The binder covers an exposed β-strand of AF_1993, an uncharacterized protein from Archaeoglobus fulgidus, along with neighboring strands and a tyrosine-rich stretch near the N-terminus. The binder's second strand pairs with the exposed strand through backbone hydrogen bonds, while its first helix lies against the tyrosines.

Target sequence: NYYYEANYDKELVAYDEGVFNDRVHFTSELLGPGTYRIIAGGTGIVEDIEIIDRSGNVVAKHEDTTNLLYGSSNSFVVRVNYAPPNPGEEYEATIEIYRYVEK

Starting minibinder, 93 residues: SKVRIVIKITADSFEEAYRLLSEILRFALELARKLGIMFHYRIGIEDGRFEIEIWVEAEDPEVAEEFAKRLEQLAREIADQMGVKVEITIEVE

The predicted pose of the binder on its target:
């Protein structure tokens, strides 16, 4: 979102990467309230990006994007689920999460 | 009880659409604090227009509905003042 980029600084709050050959997920630390950019990447299939509340409940599931602009009035955890493009095939998975902060 | 609010913003410029979005979020945060509820949201662009989806979960359905009604009222009032068109859909579970 151009206006978030123009009016806010981005702070990288989570990053991970790995090479896998089976289904895996990345799970963030508990993130505070605010607006975040969540980018799931690599050479595998990103099946969904899940939002998990403080109690461990999945409160949202996003299957239509790998670059999500999301926020909450409360704390939450991000979980990204990956799968190999073909059964047993080796693939890379990455996750970047930025928090938007006012300049 | 769950309520989903979708606001699609059509404006002459991205600056106007962003300003309305910012006011909606600021108001939503204050209202949620006053009502003791929580919400989460997704911001996107669809068909060249800003769209914000807001999900509210509250134990008391009347509180969730009050949040949605007041948020809709504010969004329409500010949009009218700015000359910006909004389409608002509210779904109650």
């Amino acid at each position: 979102n151009y206006y978030y980029e123009a009016n806010y600084d981005k702070e990288l709050v989570a990053y991970d990467e790995g090479v896998f050959n089976d289904r895996v997920h990345f799970t963030s630390e508990l993130l505070g309230p605010g607006t975040y950019r969540i980018i799931a990447g690599g050479t595998g299939i990103v099946e969904d990006i899940e939002i998990i509340d403080r109690s461990g409940n999945v409160v949202a599931k996003h299957e239509d994007t790998t670059n999500l602009l999301y926020g909450s009035s409360n704390s939450f955890v991000v979980r990204v689920n990956y799968a190999p493009p073909n059964p047993g095939e080796e693939y890379e998975a990455t996750i970047e999460i930025y928090r938007y902060v006012e300049k | 009880s769950k309520v989903r609010i979708v606001i699609k913003i059509t404006a002459d410029s991205f600056e106007e659409a962003y300003r309305l979005l910012s006011e909606i979020l600021r108001f939503a945060l204050e209202l949620a604090r006053k009502l003791g509820i929580m919400f989460h949201y997704r911001i996107g662009i669809e068909d060249g227009r800003f769209e914000i989806e807001i999900w509210v979960e509250a134990e008391d359905p009347e509180v969730a509905e009050e949040f949605a009604k007041r948020l809709e009222q504010l969004a329409r009032e500010i949009a009218d003042q700015m000359g910006v068109k909004v389409e608002i859909t509210i779904e109650v579970e």

All structures and outcomes here are computed, so each verdict reflects a model's rating of the interface rather than an experiment.

## Variant 1: F14S and H40T

Together, F14S and H40T are predicted to be harmless, and the starting design stays. Serine gives up phenylalanine's contact with target Y3, though binder S22 gains a hydrogen bond to it. Threonine, like histidine, hydrogen-bonds to target Y70 and rests against Y70 and S72.

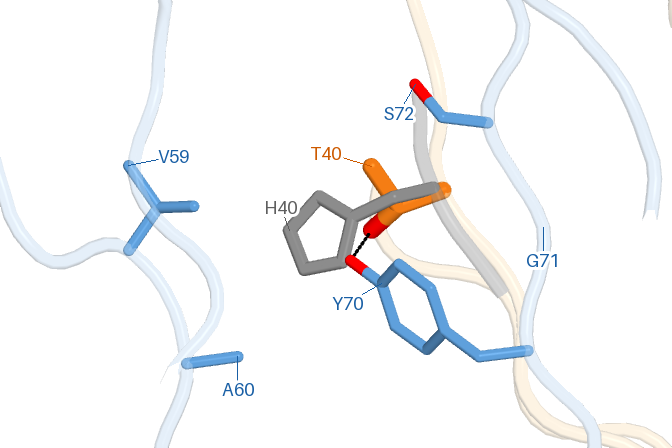
H40T beside target Y70 and S72, with the old side chain gray, the new one orange and target residues blue. Dashes in these pictures mark polar contacts in a single prediction; the text counts only contacts that most of the models share.

## Variant 2: F14W and M38L

Combining F14W with M38L leaves predicted binding about the same, so neither is kept. Both substitutions are conservative: tryptophan takes over the contact with target Y3, and leucine the one with target N74. Binder R26 also forms a salt bridge with target E102, without evident benefit.

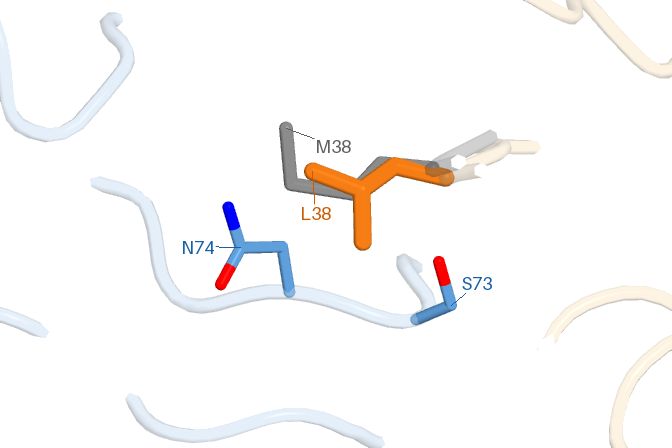
M38L next to target S73 and N74.

## Variant 3: M38Q

M38Q is predicted to improve binding and gives the best design so far. At this position in the pairing strand, methionine only leans on target N74. Glutamine keeps that contact and adds a hydrogen bond to target S73, so its amide may suit this polar loop.

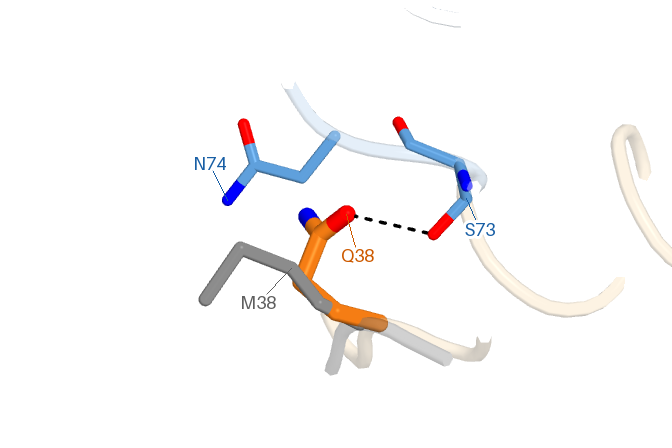
M38Q with target S73 and N74.

## Variant 4: Y18F

Y18F makes little difference in silico and is not adopted. With or without its hydroxyl, this ring on the binder's helix touches target Y3, Y4, N7 and Y8, which suggests that the hydroxyl is dispensable.

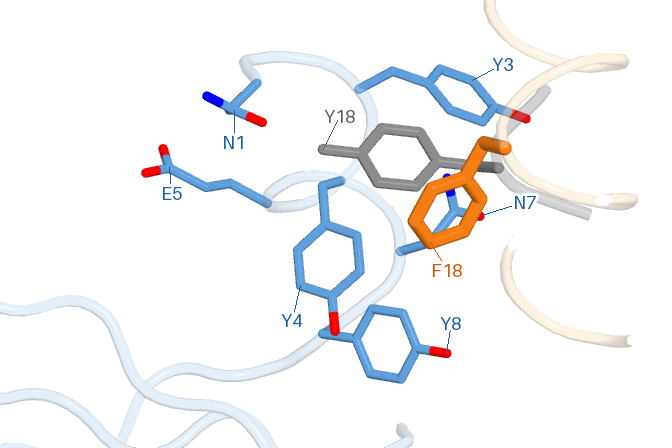
Y18F among target Y3, Y4, N7 and Y8.

## Variant 5: F14M

F14M is expected to neither help nor hurt, so phenylalanine stays. Methionine loses steady contact with target Y3, which binder L21 now touches. As with serine earlier, the interface seems able to manage without a contact from this helix position.

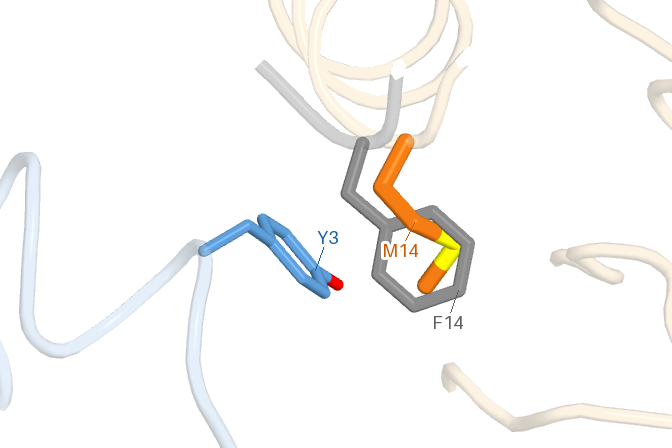
F14M near target Y3.

## Variant 6: Y18M

Y18M is predicted to be harmless, but is not carried forward. The flexible side chain still reaches target Y3 and Y4 while losing N7 and Y8. Apparently the design tolerates a smaller hydrophobic footprint here.

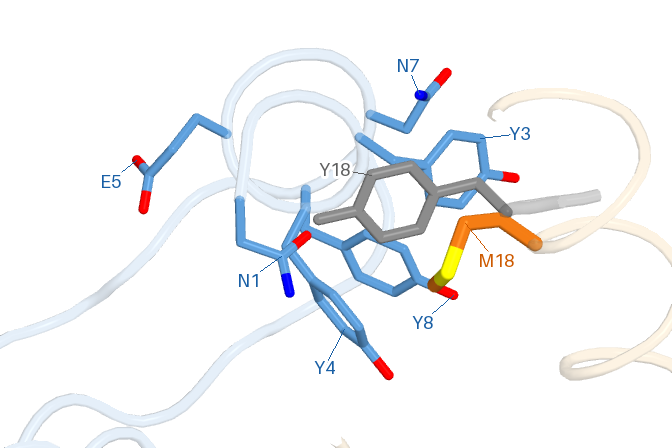
Y18M with target Y3, Y4, N7 and Y8.

## Variant 7: Y18W

Y18W slightly outperforms the best design so far in silico and is kept. Tryptophan retains target Y4 and Y8, gives up Y3 and N7, and reaches L69 on the target's exposed strand. The larger indole may help by bridging the tyrosines and that hydrophobic side chain, although binder I43 loses its contact with target Y4.

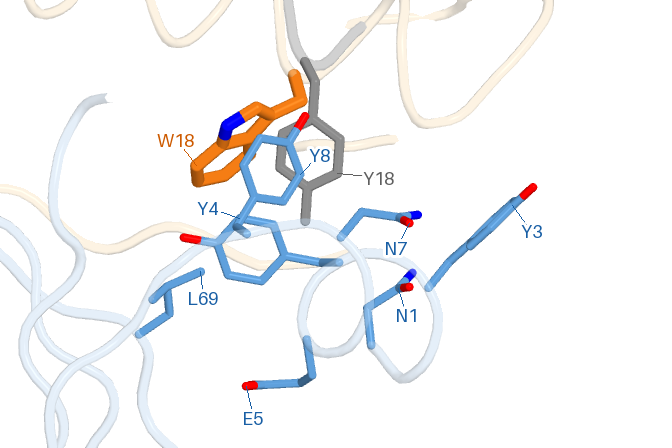
Y18W amid target Y3, Y4, N7, Y8 and L69.

## Variant 8: Q38L

With Q38L, predicted binding is essentially unchanged, and glutamine stays. Leucine still touches target N74 but cannot make the side-chain hydrogen bond to S73. Either that bond matters less than variant 3 suggests, or new helix contacts with target Y3 and Y100 compensate.

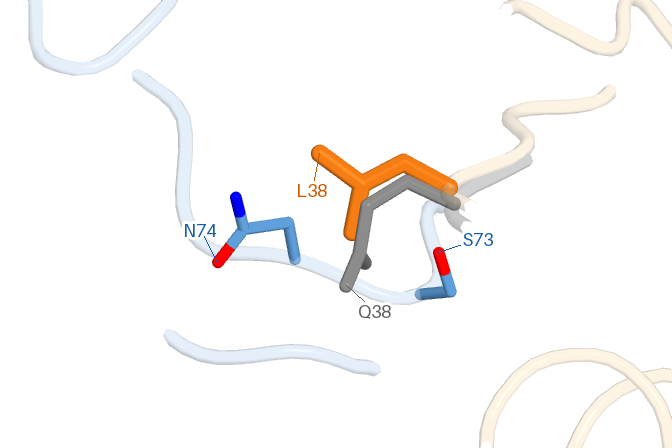
Q38L beside target S73 and N74.

## Variant 9: Q38F

Q38F is expected to help slightly and joins W18 in the best design so far. Phenylalanine also trades away the hydrogen bond to target S73 while staying against N74. Nearby, the backbone of binder F39 gains a hydrogen bond to target S72, and binder R42 settles against target H62. The ring may seat the strand a little better, and position 38 evidently need not be polar.

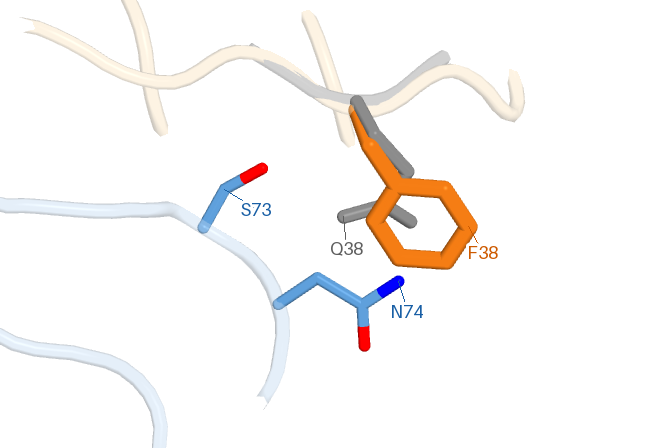
Q38F alongside target S73 and N74.

## Variant 10: S22M and L29F

The pair S22M and L29F is predicted to stabilize the complex, and both are carried forward. Serine only grazes target Y8, whereas the longer, nonpolar methionine lies against it. Further along the helix, phenylalanine covers target S72 as well as the S73 that leucine touches. Binder W18 also adds target E5 and Y100. Fuller packing along the helix is a plausible cause, but neither substitution can be credited alone.

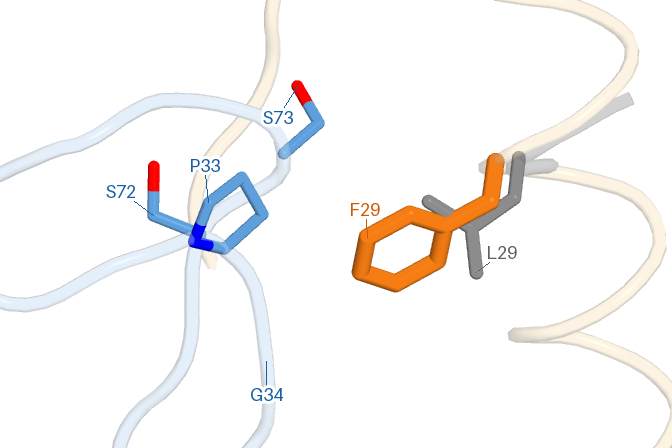
L29F near target P33, G34, S72 and S73.

## Variant 11: F29S

F29S is predicted to impair binding, so phenylalanine is retained. Serine makes no lasting contact with the target, where the ring spans target S72 and S73. Its small size or its weak preference for helices could be responsible.

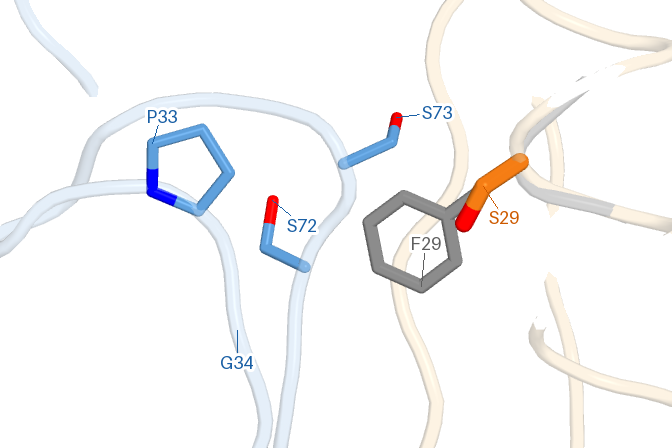
F29S with target P33, G34, S72 and S73.

## Variant 12: H40I and Y41N

H40I with Y41N is expected to hurt severely, and both are dropped. Beforehand, binder H40 hydrogen-bonds to target Y70, while binder Y41 hydrogen-bonds to target G34 and T35, lies against T35, G71 and S72, and pairs its backbone with G71. Afterward, the binder cannot be placed reliably, so its new contacts are uninformative. Isoleucine has no polar side-chain group, and asparagine lacks tyrosine's reach and suits strands less well. Together they may undermine the strand pairing, though their effects cannot be separated.

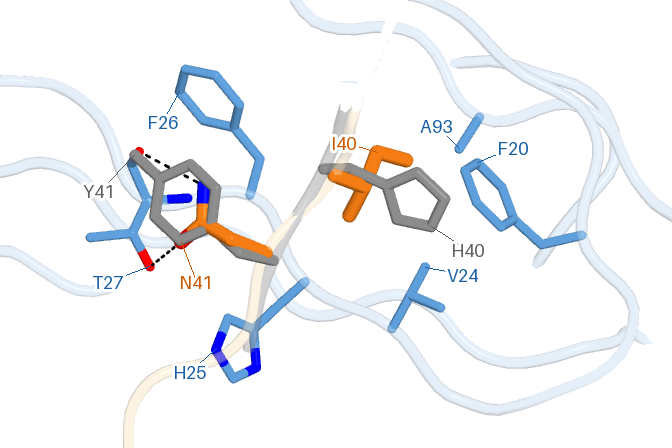
H40I and Y41N, with the old binder overlaid on the new pose and target F20, V24, H25, F26, T27 and A93 drawn.

## Variant 13: F29H

F29H performs about as well in silico as the best design so far, which stays in place. The smaller, more polar ring keeps target S73 and lets go of S72. The salt bridge from binder R42 to target D64 also disappears, at no apparent net cost.

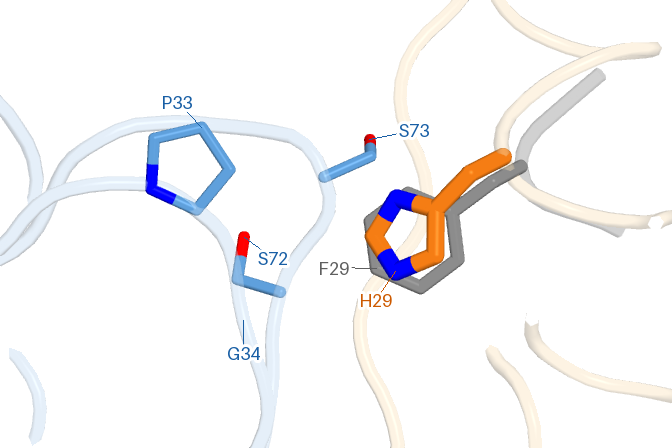
F29H beside target P33, G34, S72 and S73.

## Variant 14: F29E

F29E is predicted to be harmless and is not adopted. Like serine, glutamate loses the contacts with target S72 and S73, so contacts do not explain why only serine does worse. Perhaps a longer side chain supports the binder's own structure better here.

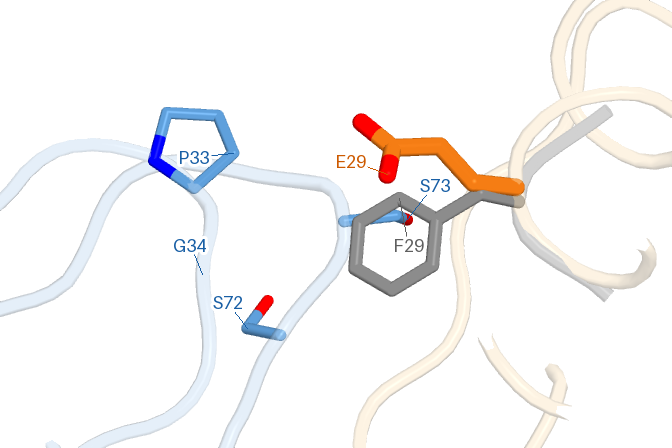
F29E near target P33, G34, S72 and S73.

## The resulting design

The best design overall is variant 10, which carries Y18W, S22M, L29F and M38F. It far outperforms the starting design in silico, and its interface is modelled with confidence.

Final sequence: SKVRIVIKITADSFEEAWRLLMEILRFAFELARKLGIFFHYRIGIEDGRFEIEIWVEAEDPEVAEEFAKRLEQLAREIADQMGVKVEITIEVE

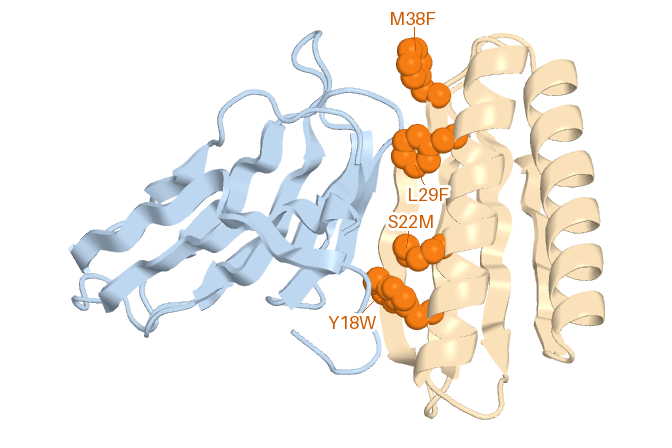
The final complex, with the target pale blue, the binder pale orange and side chains that differ from the start as orange spheres.

## What this target wants

The predictions favor a binder strand whose F39, Y41 and I43 pair through their backbones with target S73, G71 and L69, with binder R42 reaching target H62 and D64. They support keeping tyrosine at binder position 41 and a hydrogen-bonding side chain, histidine or threonine, at 40. At binder position 38, both glutamine and phenylalanine do well against target N74, with a slight edge for the ring.

On the binder's helix, the predictions slightly favor tryptophan at 18, between the target's tyrosines and L69, and favor methionine at 22 combined with phenylalanine at 29. Histidine and glutamate are also tolerated at 29, and position 14 is permissive. The changes to avoid, on these predictions, are serine at binder position 29 and the joint substitution of H40 and Y41 with isoleucine and asparagine.